The target was a bacterial DUF2188 domain-containing protein.

Target sequence: MSLDKYHLSKKGENWQLKKEGNQRATETFEGTKSDAIKESSAHLKKGEGASLRIHKTDGKIQEERTYPRSKDPKSSKG

Starting minibinder: MAELRNRALEQVKRYARRIAGRGSATITPNSVTITRGGTTITITAAELDALLQDEEFRRTLILIIDDDEDNENAPEDVYSLVADYLA

Structure prediction before any mutation:
Amino acid sequence: MSLDKYHLSKKGENWQLKKEGNQRATETFEGTKSDAIKESSAHLKKGEGASLRIHKTDGKIQEERTYPRSKDPKSSKG
Amino acid sequence: MAELRNRALEQVKRYARRIAGRGSATITPNSVTITRGGTTITITAAELDALLQDEEFRRTLILIIDDDEDNENAPEDVYSLVADYLA
Repeated sequence: MSLDKYHLSKKGENWQLKKEGNQRATETFEGTKSDAIKESSAHLKKGEGASLRIHKTDGKIQEERTYPRSKDPKSSKG
Repeated sequence: MAELRNRALEQVKRYARRIAGRGSATITPNSVTITRGGTTITITAAELDALLQDEEFRRTLILIIDDDEDNENAPEDVYSLVADYLA
């Protein structure tokens, strides 16, 4: 079963959490990038599992985090 | 991680006056102390080294610093992140 995929990206002066495939943002954050990451992780930890792709200001993906953290593929599987 | 620690400290040092706003800022080669909103936070190279041992802090700081050329809010972001961990 694949996890839902979300993106955190810059939109204007704000950061936007958006589920892949949706046109509407799930959340919009007016604070700093780290605040947006913190709030996104809190949101995604409440659900049934998700991955978060975090973007640079220019739009490039920097990192992917999996929630809950026990499902994070940090240790790779052969 | 010395490069990451140095870049993070420099972000706050370079923009310390802006971060402090109506408060105050004191800068030394290895530290920055900012007083704003009745709260005083001192960020040192040694403290950053200690915080970098925490995976979540380190991974988040990397994201901020790696984006600092295009993200004009990076200095505030570094300060706020450190302040959250020190609180």

All the structures and binding changes that follow were computed for each variant, and none was measured.

The first design made the substitution D77Q in the binder's fourth helix, and predicted affinity was much lower than for the starting reference. D77 had rested against target T32, K33 and S34, hydrogen-bonding to the backbone of K33 and S34 and to the S34 side chain. Glutamine is longer and neutral, but the model could not place this variant reliably, so the cause remained open.

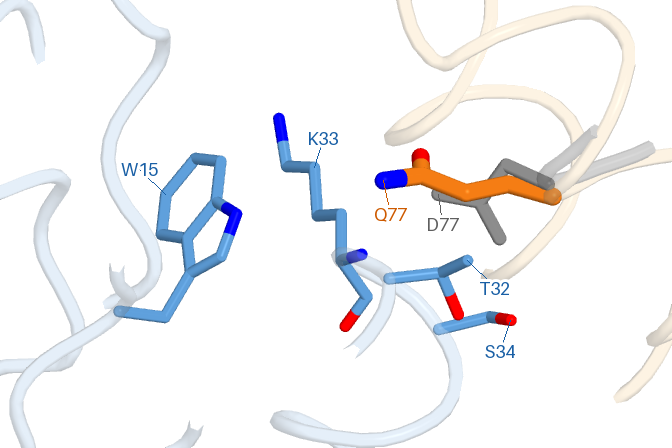
D77Q laid onto the earlier design's pose, with the old side chain gray, the new one orange, and target W15, T32, K33 and S34 blue. The close-ups each come from a single predicted structure, whose polar contacts are dashed; the discussion ignores those that don't recur across predictions.

At the same position, D77S was predicted to be tolerated, with about the same affinity. Serine gave up the contact with target K33 but still touched T32 and hydrogen-bonded to both the backbone and side chain of S34. Elsewhere, binder D70 gained a salt bridge to target K10. A negative charge at 77 therefore seemed dispensable. With no gain, the reference kept its aspartate.

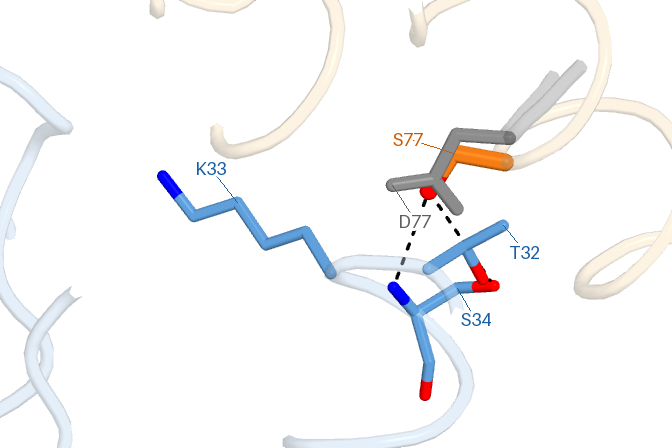
D77S with target T32, K33 and S34.

In the third helix, D67E was predicted to be damaging. D67 had formed a salt bridge with target K33, leaned on K56 and T57, and hydrogen-bonded to T57. Glutamate contacted target Q62 instead, while binder D68 took over the salt bridge. The charge was unchanged, so the extra methylene probably spoiled the fit against this target loop.

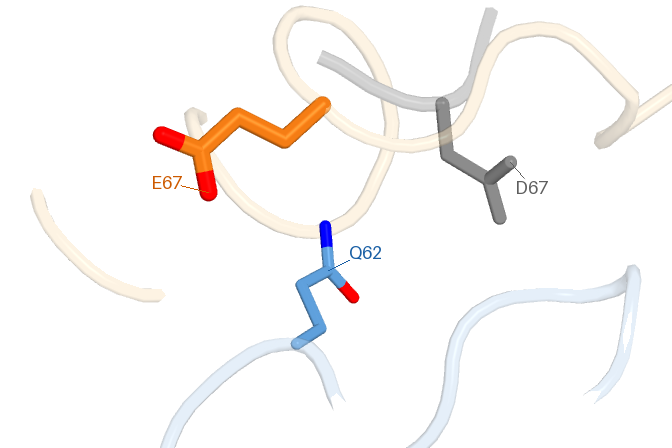
D67E with target Q62, the old binder laid onto the new pose.

T39R, on the binder's third strand, left predicted affinity essentially unchanged. Neither threonine nor arginine made a lasting contact with the target, and the substitution was not kept.

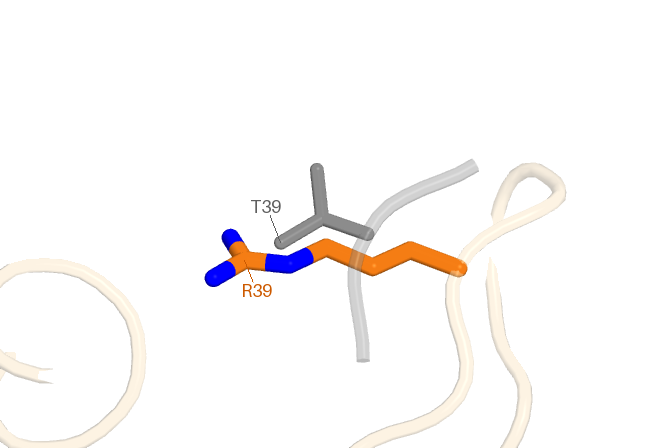
T39R, with no target residue near enough to draw.

With D77E, predicted affinity was lower. Glutamate retained the hydrogen bonds to the backbone of target K33 and S34, but lost the packing against S34 and the bond to its side chain. Aspartate and serine had both made that bond, suggesting that a short polar group suited this spot better than a long one.

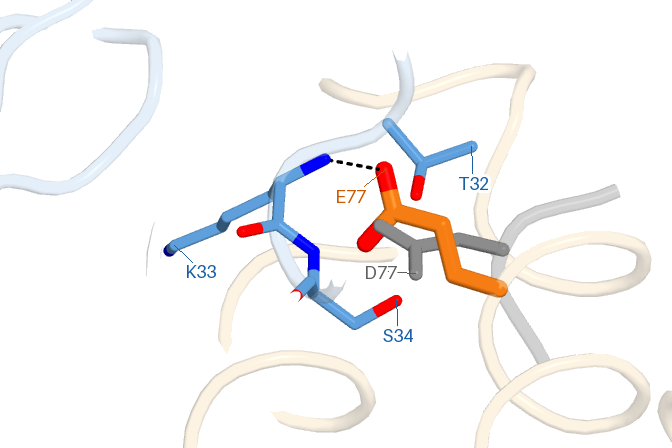
D77E with target T32, K33 and S34.

N73H, in the fourth helix, was predicted to be neutral. Asparagine had only grazed target T32, whereas histidine hydrogen-bonded to target E13. Binder E72 also came near E13, and repulsion between those two acids may have offset the new bond. The starting design remained the reference.

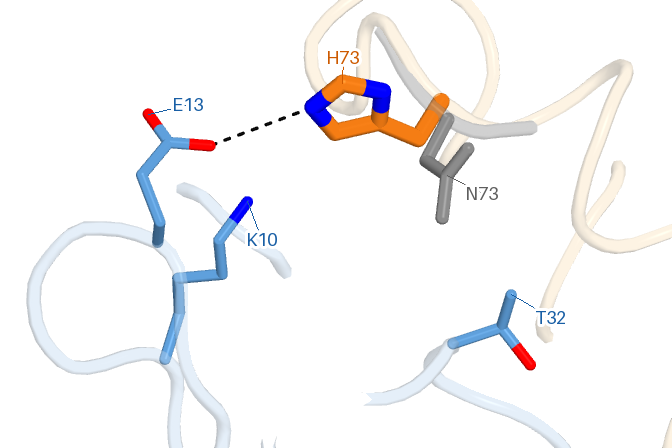
N73H with target K10, E13 and T32.

The next design, L63R, was predicted to be severely damaging. L63, in the third helix, had nestled against target I54, Q62 and E63, with backbone-mediated hydrogen bonds to K33 and Q62. No dependable pose emerged for the variant, but a long, charged side chain was plausibly a poor match for this partly hydrophobic patch.

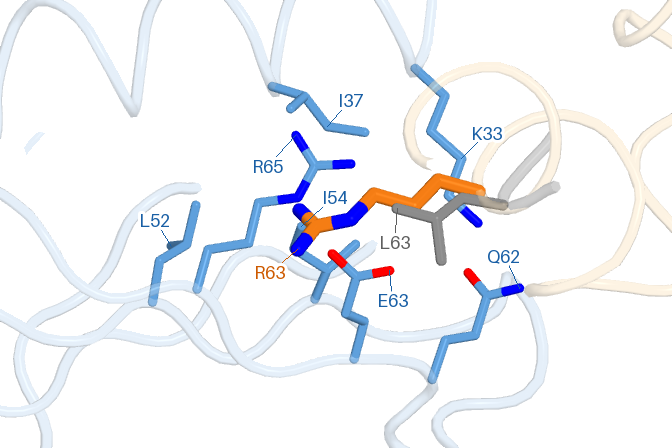
L63R laid onto the earlier design's pose, with target K33, I37, L52, I54, Q62, E63 and R65.

Reversing a charge in the same helix with R59E made little difference to predicted affinity. R59 had formed salt bridges with target E63 and D72, but also lay near the positive R65, R69 and K74. Glutamate merely brushed R65. Attraction and repulsion may have roughly cancelled for the arginine, which stayed in the reference.

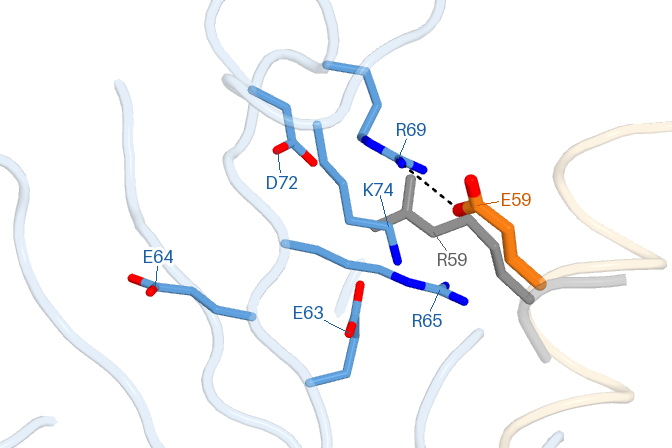
R59E with target E63, E64, R65, R69, D72 and K74.

I62R, also in the third helix, was predicted to be advantageous. Isoleucine had no consistent contact with the target, and arginine only skimmed target Q62, so the contacts did not explain the gain. This design became the reference, and R62 was carried forward.

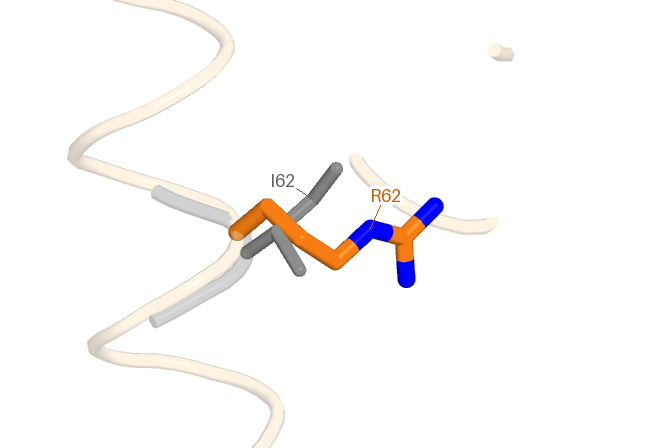
I62R, with no target residue near enough to draw.

On that background, I64S gave lower predicted affinity. Both side chains made only glancing contact with target S34, but other contacts shifted: binder D77 lost its hydrogen bond to the backbone of target K33, and binder D70 left target T57. The larger, hydrophobic isoleucine may have helped hold the third helix in position.

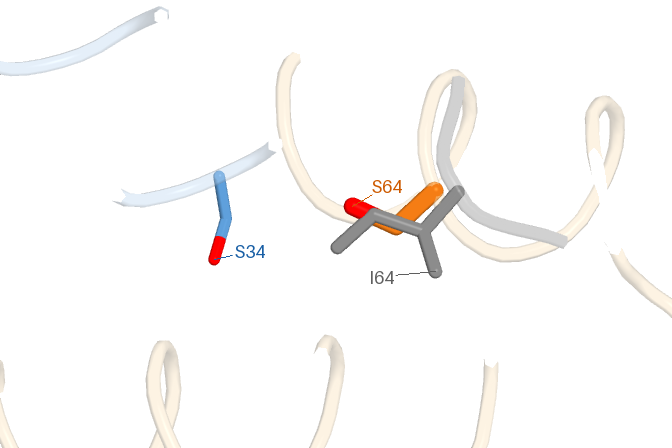
I64S with target S34.

Predicted affinity was higher with T60I, in the same helix. Threonine had touched target S34 and hydrogen-bonded to target R65. Isoleucine gave up that bond, kept S34 and reached K38, although binder L63 lost contact with target I54. Nonpolar packing along the target helix, perhaps against the hydrocarbon part of the lysine, apparently outweighed these losses. The new reference carried T60I+I62R.

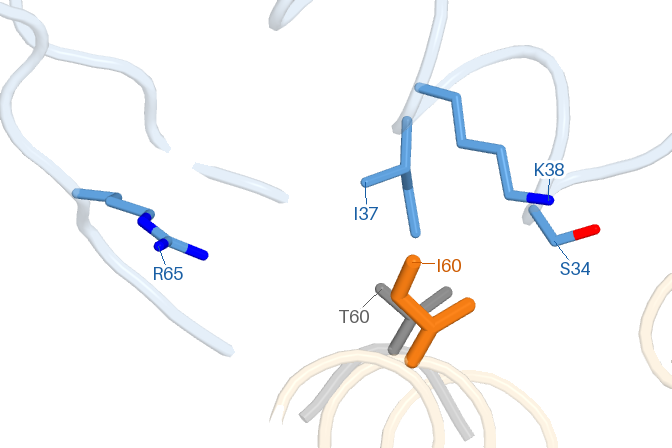
T60I with target S34, I37, K38 and R65.

Back in the fourth helix, D77V was predicted to be strongly damaging. In the reference, D77 hydrogen-bonded to target T32, K33 and S34, whereas valine only rested against T32. Valine is small, but its side chain cannot hydrogen-bond. Taken with the serine, glutamate and glutamine results, this suggested that the position needed to be both short and polar.

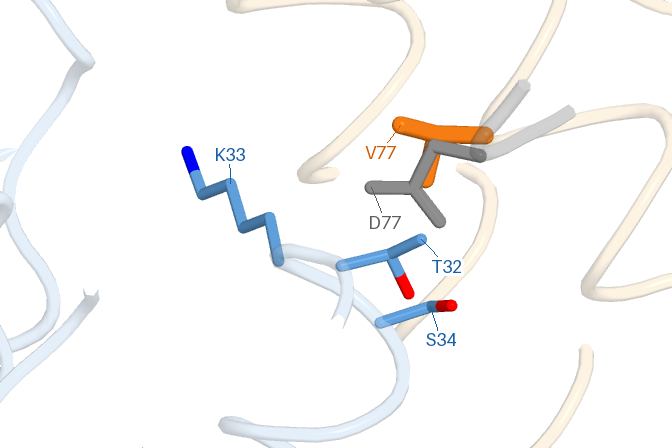
D77V with target T32, K33 and S34.

R59T lowered predicted affinity. Arginine had lain against target E63 and R65 and formed a salt bridge with E63. Threonine kept only the R65 contact, while binder R62 picked up the salt bridge. Since glutamate had been tolerated here in the starting design, lost positive charge was an unconvincing explanation. Threonine's short, branched side chain may simply have suited the helix less well.

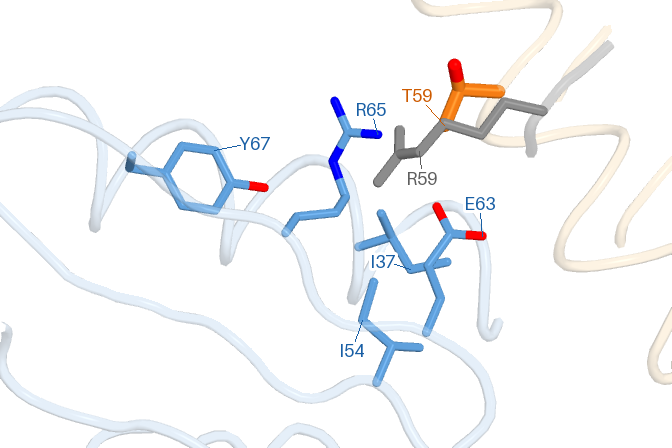
R59T with target I37, I54, E63, R65 and Y67.

For D67N, predicted affinity was far lower. Asparagine is close to aspartate in size but lacks the charge that had paired with target K33. The variant had no trustworthy pose, so its contacts could not be read. Alongside D67E, the result implied that this position depended on both charge and length.

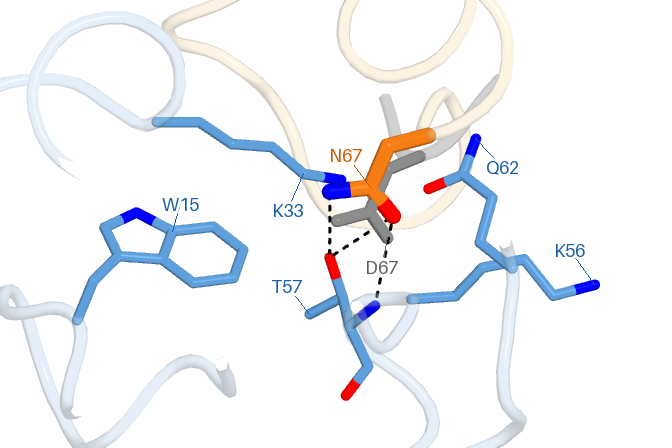
D67N with target W15, K33, K56, T57 and Q62.

L63F was predicted to be highly damaging. The reference leucine contacted target I37, Q62 and E63. Phenylalanine kept these and added I54 and R65, but the backbone-mediated hydrogen bond to target K33 disappeared, and binder R59 no longer rested on R65. The ring touched more of the target, yet its bulk probably disturbed how the helix sat.

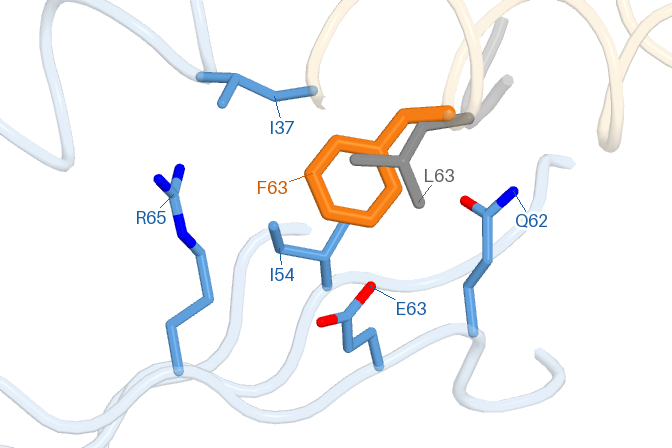
L63F with target I37, I54, Q62, E63 and R65.

Shrinking the same residue with L63A also gave lower predicted affinity, though the drop was smaller. Alanine preserved the backbone-mediated bonds to target K33 and Q62 but lost all of leucine's packing against I37, Q62 and E63. Together with arginine and phenylalanine, this pointed to a site suited to a medium-sized hydrophobic side chain.

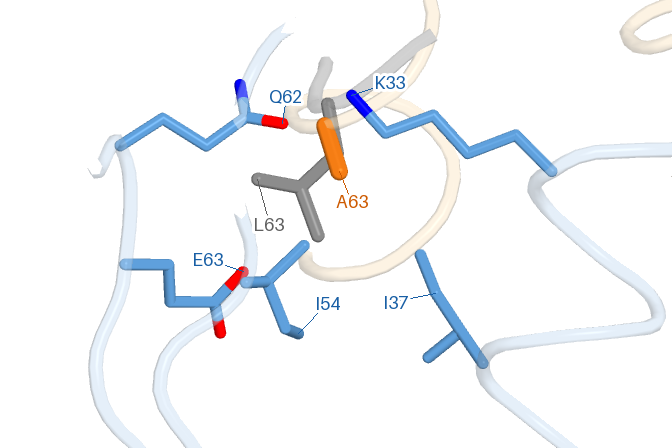
L63A with target K33, I37, I54, Q62 and E63.

The best design overall was T60I+I62R, with a confidently modelled interface and much higher predicted affinity than the starting design.

Final sequence: MAELRNRALEQVKRYARRIAGRGSATITPNSVTITRGGTTITITAAELDALLQDEEFRRILRLIIDDDEDNENAPEDVYSLVADYLA

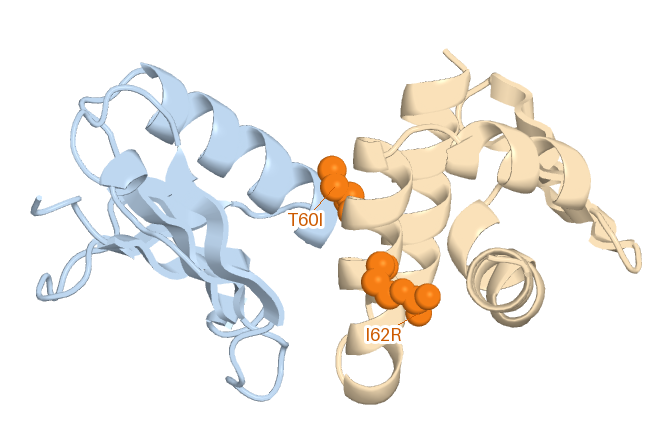
The final complex, with the target pale blue, the binder pale orange, and side chains that differ from the start as orange spheres.

For this target, the predictions favored an interface carried by the binder's third and fourth helices, anchored at three positions. Position 63 did best with leucine, fitted against target I37, Q62 and E63. Position 67 called for aspartate, pairing with target K33 and hydrogen-bonding to T57. Position 77 needed a short polar side chain, aspartate or serine, to hydrogen-bond with target S34.

Around those anchors, the predictions favored isoleucine at binder position 60, against target S34 and K38, along with isoleucine at 64 and, for reasons that stayed unclear, arginine at 62. Position 59 accepted a long side chain of either charge, and the substitutions at 39 and 73 mattered little. The changes they argued against were a bulky, charged or very small residue at 63, a longer or neutral one at 67, a long or nonpolar one at 77, threonine at 59 and serine at 64.